The target is a META domain-containing protein from a Saprospiraceae bacterium, and the chain shown may be only one domain of it.

Target sequence: MKIIWVMLVLIFSSSCHKSKDENLLNGEWKYVRSFKIYQSFHCYECPGFDYDSAIYHFLLKNNHEFTGRINRIECGGTVHIESEEKGKEVSSGDFHITEFTIYNKPIVTKEDTDFIDLFERVTQYYRIHHADTDVYRFLELYSGEDILLFAQKK

Starting binder, a 68-residue minibinder: GDAEVDAEVDFAVDRIRDFVRSRLRKGLPRELPRRISERFLQLADEGDDPFYQRGRARIAAILDEVDA

Predicted structure:
Amino acid sequence: MKIIWVMLVLIFSSSCHKSKDENLLNGEWKYVRSFKIYQSFHCYECPGFDYDSAIYHFLLKNNHEFTGRINRIECGGTVHIESEEKGKEVSSGDFHITEFTIYNKPIVTKEDTDFIDLFERVTQYYRIHHADTDVYRFLELYSGEDILLFAQKK
Amino acid sequence: GDAEVDAEVDFAVDRIRDFVRSRLRKGLPRELPRRISERFLQLADEGDDPFYQRGRARIAAILDEVDA
Repeated sequence: MKIIWVMLVLIFSSSCHKSKDENLLNGEWKYVRSFKIYQSFHCYECPGFDYDSAIYHFLLKNNHEFTGRINRIECGGTVHIESEEKGKEVSSGDFHITEFTIYNKPIVTKEDTDFIDLFERVTQYYRIHHADTDVYRFLELYSGEDILLFAQKK
Repeated sequence: GDAEVDAEVDFAVDRIRDFVRSRLRKGLPRELPRRISERFLQLADEGDDPFYQRGRARIAAILDEVDA
């Protein structure tokens, strides 16, 4: 009886420990740029990126709920995240938007609608640990052949 | 420098490989993985960019996996 209970607790503890690694995706992610998966990528902190001036961003909570801003569009929803690979250099897995709601009716640009199109079609994430600086963490979201790069302040 | 190009190539190849293999594992349609791999190889064929030249063989191997 007690031995079985202890083994079950250890199994649950291991599962809870694994979920803590998924919490690295929580927080505010600000859009840096996009690029094609097959294109050369020279920098994460590219010249001209200004974190404080970023107009596309989302806040992820509990690895599930998000709120976001896409220029003047206020939005939110839910995401399904499931880790497939965890490494010291890179972590990756599934990242699917499961609900997406726009809360207001602003004037929108073509760039805004193009971003929403890509963001709603994300299927995978790629957390790039080795690209971390003293200031930023980096996240890639894969949408077809397009990669949306985001930064988060530490 | 050559070390920076090699690192960028390694990263890009790993990114493509992981994407392609994830979709193959899930039984998803192969048209997108094929197009991505073929576009990389096309860029390698169109010019002398060291990035695409150094990645060519590895992406060709990935395309073979897509077509298998």

Everything said here about structure, contacts and stronger or weaker binding comes from computer predictions, not from lab measurements.

The first design carried three mutations to the binder, E8Y + I16M + R39Y, and predicted binding was much weaker, so the starting sequence remained the working design. In that sequence, E8 on helix 1 lay against the target's F41 and H42 and hydrogen-bonded to H42, I16 on the same helix touched I37, and R39 on helix 2 covered Y38. The new version gave no trustworthy placement on the target, so there are no new contacts to compare. Losing the negative charge of E8 beside H42 may have hurt, but the three changes can't be separated.

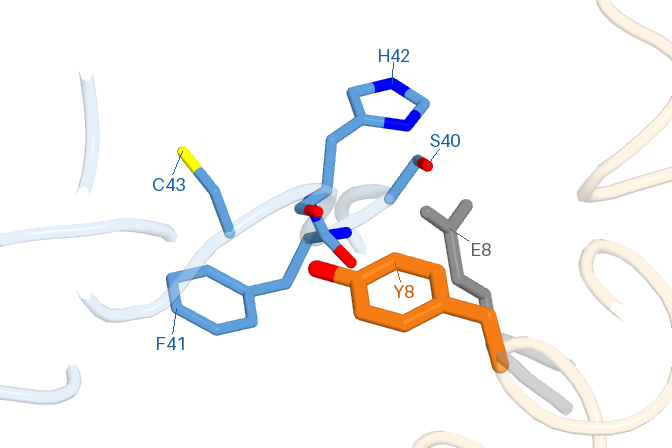
E8Y, with the old side chain in gray, the new one in orange and target residues S40, F41, H42 and C43 in blue; the variant is laid onto the earlier design's pose. These views use one predicted model apiece and draw its polar contacts as dashes; the description keeps to bonds found in a majority of the models.

Next came I16F + D18H + Y52S on the same working design. The predicted effect was strongly negative, and none of the three was kept. F16 still touched I37. H18 hydrogen-bonded to the target's E85 and S92 and sat against E85 and Y126, where D18 had hydrogen-bonded to Y126 with E85's like charge nearby. On helix 3, Y52 had hydrogen-bonded to the backbone of Y38, and S52 touched nothing steadily, probably because serine is too short to reach. E8 also lost H42, and R15 lost I37.

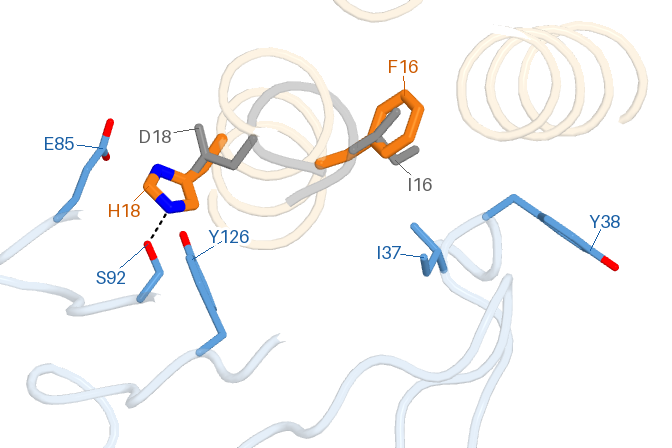
D18H and I16F, with target residues I37, Y38, E85, S92 and Y126.

The third design combined D14I + R23S + L32I. Predicted binding was again much weaker, and the working design stayed put. The contacts don't account for that. On helix 1, I14 rested on the target's Y126 more firmly than D14 had, while S23 lost R23's marginal touch on T123. On helix 2, I32 stayed against G144 just as L32 had. Nearby, R15 picked up contacts with H42, Y126 and E140, while E8 came away from H42.

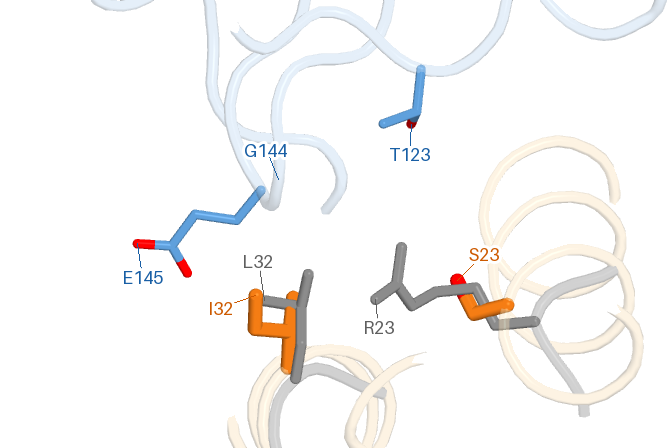
L32I and R23S, with target residues T123, G144 and E145.

R15P + I16K + F40I + F51Y followed, and the predicted effect was strongly negative; nothing was carried forward. R15, midway along helix 1, had lain across the target's F35, I37, Y142 and I147 and formed a salt bridge with E140. I16 had touched I37, F40 on helix 2 had covered Y38, and F51 on helix 3 had sat on Q39 and S40. The model found no reliable placement for the changed binder. A likely contributor is the proline, which tends to disrupt a helix when placed in its middle, though any of the four could share the blame.

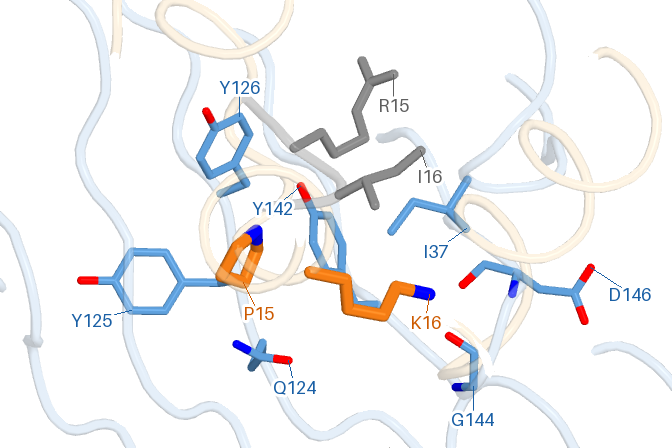
R15P and I16K, with target residues I37, Q124, Y125, Y126, Y142, G144 and D146; the variant is laid onto the earlier design's pose.

A different set was A7R + D10A + D14E + D64A, three on helix 1 and one on helix 3. The predicted effect was neutral, and the working design did not change. A7, D10 and D64 had no steady contact with the target before or after, and D14 gave up only its slight touch on Y126. R15 also lost F35. Side chains that mostly face away from the target would be expected to matter little to binding, which fits.

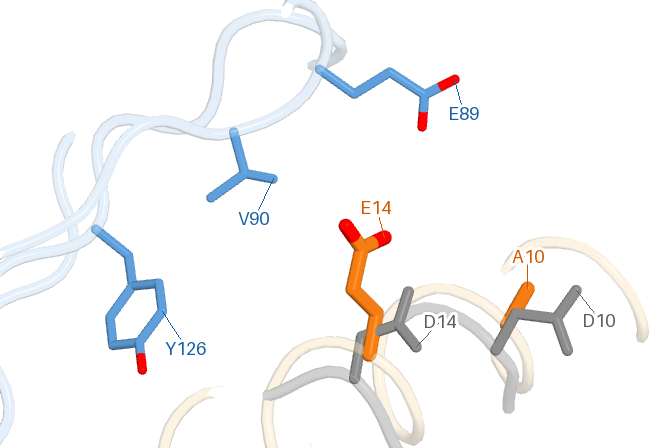
D14E and D10A, with target residues E89, V90 and Y126.

With F11A + R39K + F51M, predicted binding was weaker, and the working design was retained. F11 on helix 1 had rested on the target's Y44, I128 and H130, and A11 reached none of them. K39 still covered Y38, as R39 had. M51 kept S40 but lost Q39. The simplest inference is that alanine is too small to fill the space left by the phenylalanine ring, although F51M changed at the same time.

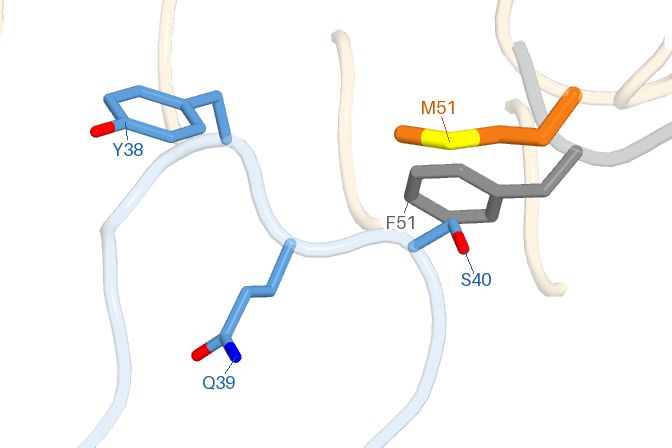
F51M, with target residues Y38, Q39 and S40.

The design with E8V + F11M + R15E + R25K, all on helix 1, had a strongly negative predicted effect and was set aside. Before the change, E8 met F41 and H42, F11 met Y44, I128 and H130, R15 paired with E140, and R25 formed a salt bridge with E84. Afterward there was no dependable pose to read. R15E reverses a charge facing the target's E140, so repulsion there is a reasonable suspect, but this design doesn't isolate it.

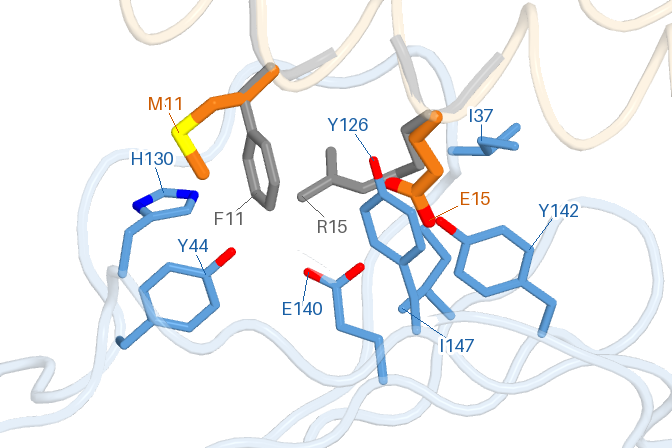
R15E and F11M, with target residues I37, Y44, Y126, H130, E140, Y142 and I147; the variant is laid onto the earlier design's pose.

E8R + R15W + F19H also changed only helix 1. Predicted binding was much weaker, leaving the working design as it was. F19 had been lying against the target's I37, Q124 and Y142, next to the R15 site, with E8 farther along at F41 and H42. Once more the model could not place the binder reliably. Tryptophan is large but uncharged, so it could not replace the salt bridge from R15 to E140; that may be part of the loss.

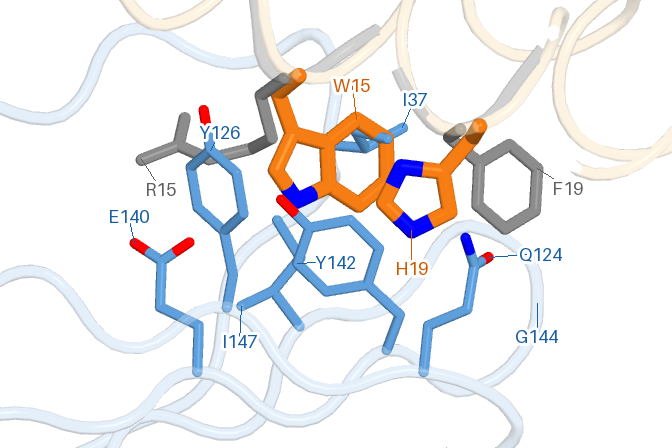
R15W and F19H, with target residues I37, Q124, Y126, E140, Y142, G144 and I147; the variant is laid onto the earlier design's pose.

A single mutation came next: R23L, on helix 1. Predicted binding was stronger, and R23L became part of the working design. The contacts say little about why. R23 had made only a marginal touch on the target's T123, and L23 made no steady contact at all. The one gain was elsewhere, where L32 on helix 2 now also reached E145. Because this mutation was made alone, the predicted improvement does belong to it, even though the mechanism is unclear.

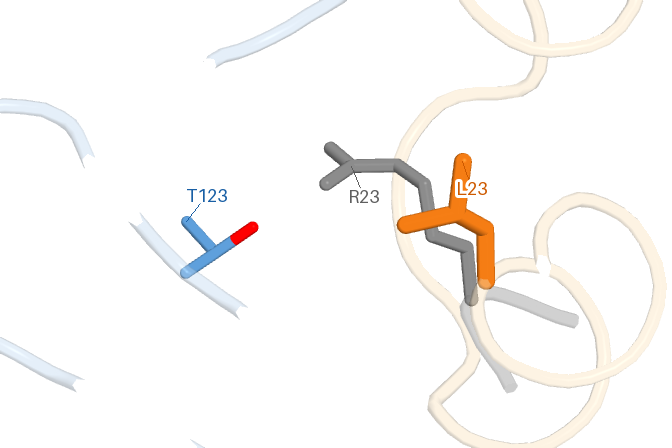
R23L, with target residue T123.

S22F was then tried alone on that new working design. Its predicted effect was neutral, and it was not adopted. S22 on helix 1 had hydrogen-bonded to the target's Q124; F22 instead lay against E84, D94 and Q124. D18 gained a hydrogen bond and packing with Y126, while L32 let go of E145. A larger contact surface may have been offset by the lost polar contact.

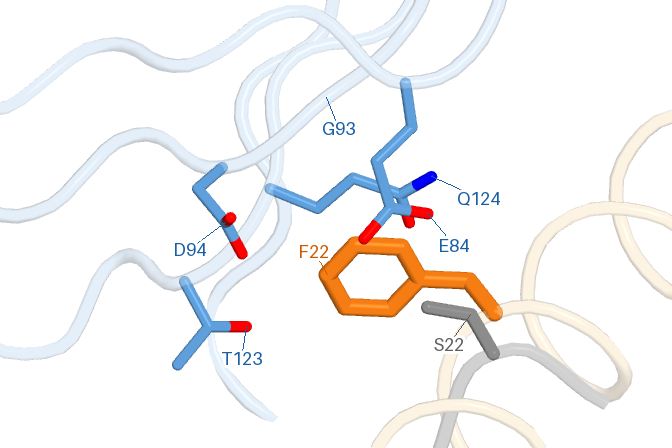
S22F, with target residues E84, G93, D94, T123 and Q124.

S22F returned in company, as F19Y + S22F + P29D + P33A. This time predicted binding was stronger, and all four mutations entered the working design. Y19 kept I37 and Y142, swapped Q124 for Y125, and hydrogen-bonded to the backbone of G144. F22 sat on E84, D94 and Y125. Positions 29, in a loop, and 33, on helix 2, touched nothing before or after. R15 lost its salt bridge with E140 but hydrogen-bonded to the backbone of I37. Since S22F alone had been neutral, the gain needed something more; replacing a proline within helix 2 with helix-friendly alanine may have helped, but nothing here isolates it.

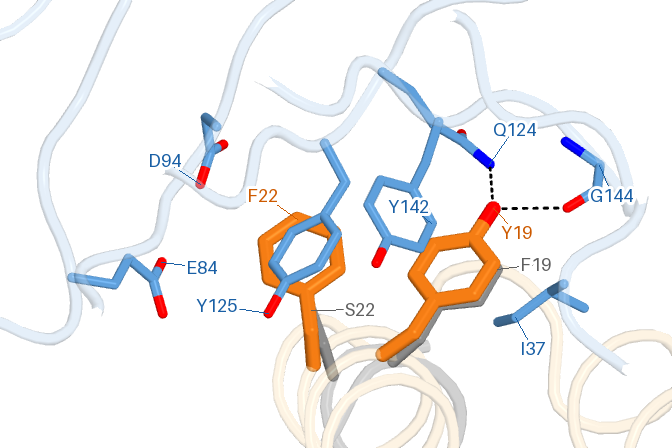
F19Y and S22F, with target residues I37, E84, D94, Q124, Y125, Y142 and G144.

D10N + Y19F + S37P was built on that version, taking position 19 back to phenylalanine. The predicted effect was positive, and the working design took on all three. F19 again lay against I37, Q124 and Y142, giving up the hydrogen bond to G144's backbone. N10 on helix 1 and P37 on helix 2 made no steady contact, like the residues they replaced. F11 regained H130, and R15 regained its salt bridge with E140. Restoring that pairing of opposite charges may have contributed, though the three mutations can't be told apart.

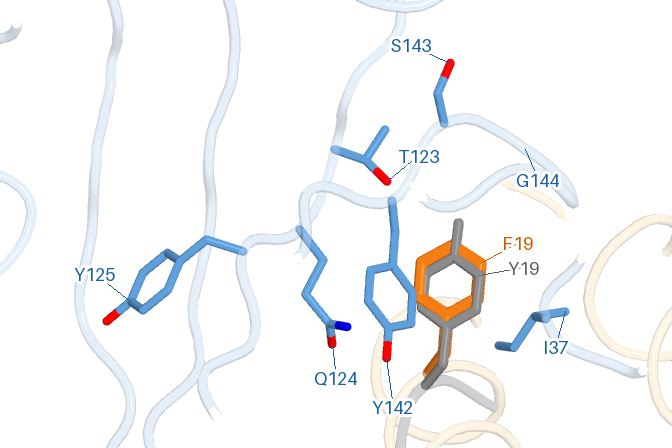
Y19F, with target residues I37, T123, Q124, Y125, Y142, S143 and G144.

F40K, a lone mutation on helix 2, was tested next. Predicted binding was weaker, so F40 stayed in the working design. K40 still touched the target's Y38 and even added hydrogen bonds to its backbone and to S40. Meanwhile F51 lost Q39, and Y52 lost its hydrogen bond to the backbone of Y38. A flexible, charged lysine is probably a poorer partner for the ring of Y38 than an aromatic side chain, and the extra hydrogen bonds did not make up for it.

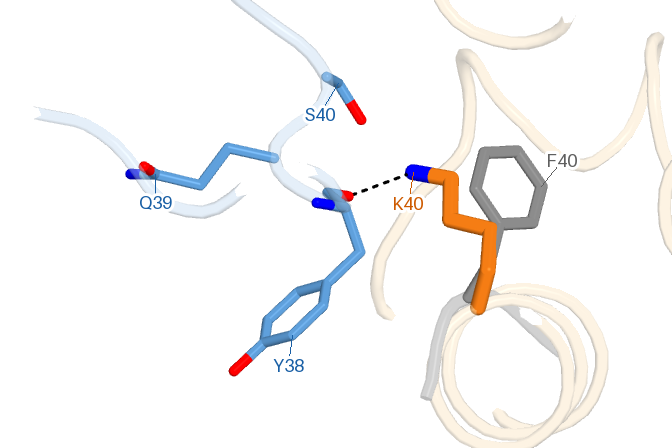
F40K, with target residues Y38, Q39 and S40.

Another lone mutation, G47R, sat in a loop of the binder. It was predicted to be neutral, and the working design kept its glycine. Neither G47 nor R47 had any steady contact with the target, so the added positive charge had no evident partner there.

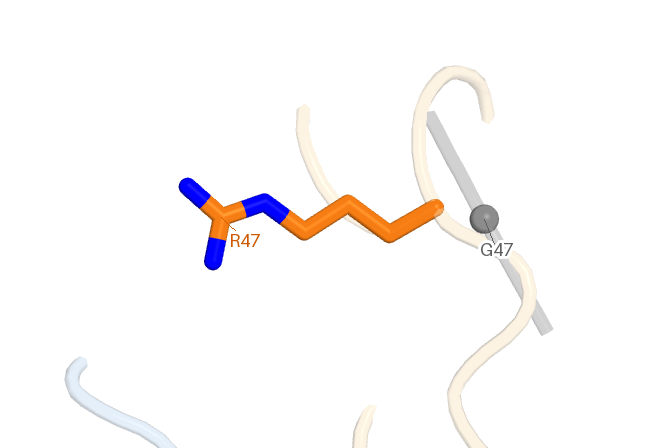
G47R, with no target residue close enough to be drawn.

D18F + F22S + K26H changed three positions along helix 1. The predicted effect was negative, and the working design was left alone. F18 spread over the target's S92, Q124, Y126 and Y142, but D18's hydrogen bond to Y126 was gone. S22 kept only Q124, where F22 had also reached D94 and T123. H26 hydrogen-bonded to D94 in place of K26's salt bridge. Histidine is mostly neutral near physiological pH, so it may pair less well with D94 than lysine does, but the three effects are tangled together.

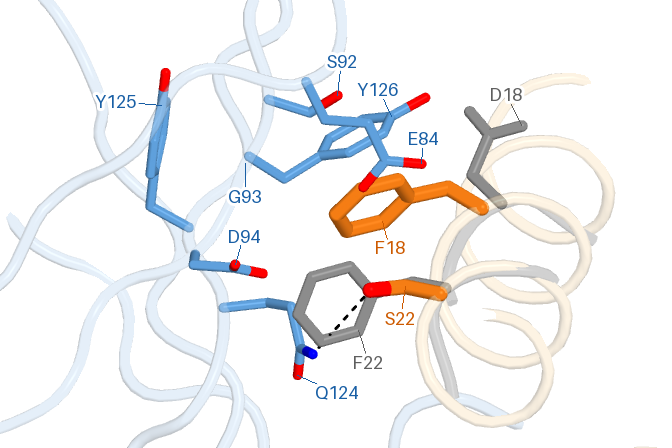
D18F and F22S, with target residues E84, S92, G93, D94, Q124, Y125 and Y126.

Position 18 changed again in R17D + D18L + F51L. Predicted binding was much weaker, and none of these mutations was kept. Residue 17 faced no target residue either way. L18 still lay on Y126 but could not hydrogen-bond to it, since leucine's side chain has no polar group, and that is one plausible cost. L51 moved to F41 and lost Q39 and S40, and L28, in the loop after helix 1, lost T123.

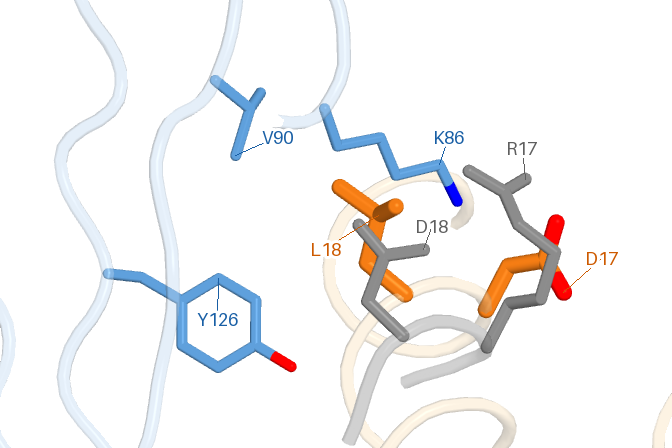
D18L and R17D, with target residues K86, V90 and Y126.

The next design carried F11E + I16W + F19M + F51Y. Its predicted effect was strongly negative, and the working design held. The side chains replaced had covered I128 and H130 (F11), I37 and Y38 (I16), I37, Q124 and Y142 (F19), and Q39 and S40 (F51). No believable pose emerged to show what took their place. Putting a charged glutamate against greasy I128 is a likely problem, but one among four.

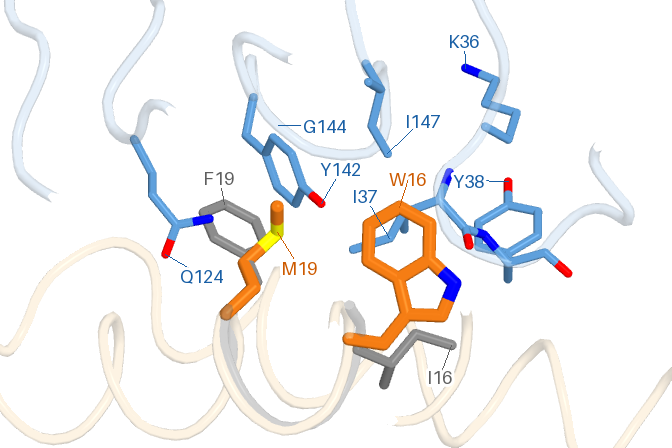
F19M and I16W, with target residues K36, I37, Y38, Q124, Y142, G144 and I147; the variant is laid onto the earlier design's pose.

F11Y + D18E + L28V + F51Q came after it. Predicted binding was much weaker, and the working design was not altered. Y11 kept I128 and H130 and added a hydrogen bond to H130. E18 still touched Y126 but lost the hydrogen bond and came close to the target's E85, where two negative charges would be expected to repel. V28 no longer reached T123, and Q51 traded Q39 and S40 for F41. R15 gained S40, while I16 lost Y38.

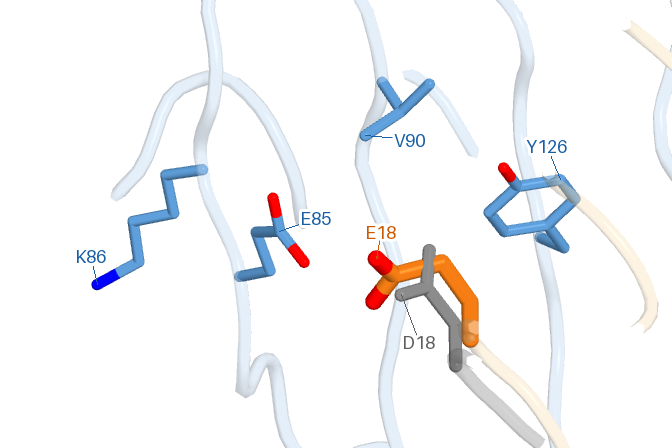
D18E, with target residues E85, K86, V90 and Y126.

R17Q + R21K + I36V had a strongly negative predicted effect, and the working design was again unchanged. Positions 17 and 21 on helix 1 made no steady contact before or after, and V36 on helix 2 held on to I37 as I36 had. R15 gained a hydrogen bond to Y142 and contact with I147 but moved off E140, while F22 and L28 both lost T123. Those shifts are modest, and they don't clearly explain so large a drop.

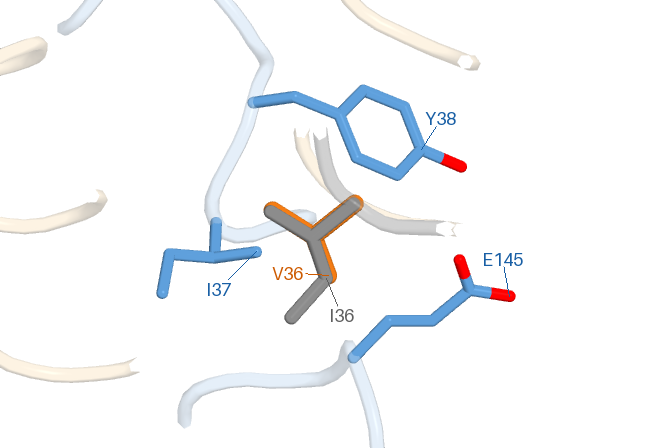
I36V, with target residues I37, Y38 and E145; the old binder is laid onto the new pose.

The best design overall was therefore the one that included D10N + Y19F + S37P. Compared with the start, it carries D10N, S22F, R23L, P29D, P33A and S37P, and its predicted binding is far stronger.

Final binder: GDAEVDAEVNFAVDRIRDFVRFLLRKGLDRELARRIPERFLQLADEGDDPFYQRGRARIAAILDEVDA

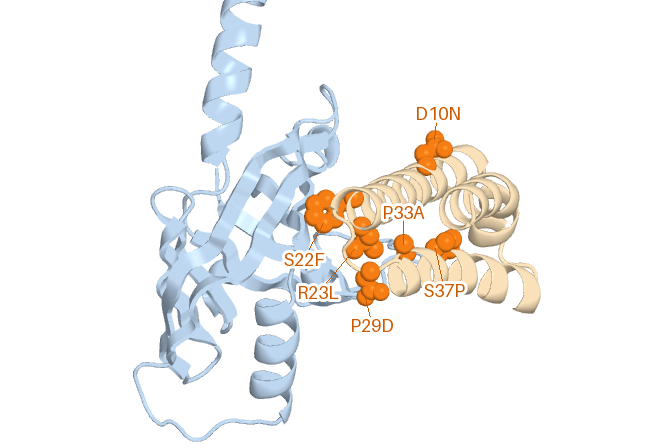
The whole final complex, with the target in pale blue, the binder in pale orange and the side chains that differ from the start as orange spheres.

What the predictions favor for this target is a helix 1 that mixes aromatic, greasy and charged side chains in set places. Position 15 wants arginine, facing E140 among F35, I37 and Y142; proline, glutamate and tryptophan there all appeared in much weaker designs. Position 11 favors phenylalanine against I128 and H130, and position 19 an aromatic ring against I37 and Y142. Isoleucine at 16 and aspartate at 18, hydrogen-bonded to Y126, were never replaced without a predicted loss, though always alongside other mutations. Positive side chains at 25 and 26 suit E84 and D94.

On helices 2 and 3, F40 and F51 cover Y38, Q39 and S40. Only F40K was tested alone, so the case for F51 is less certain. Of the mutations kept, only R23L has a predicted benefit of its own; S22F was neutral by itself, and the others came in groups.

The things to avoid are extra negative charge near E85 or E140, small or charged replacements for F11, and proline at position 15. Positions without target contact are not automatically free: A7R, D10A, D14E and D64A together, and G47R alone, looked neutral, yet R23L mattered without touching the target.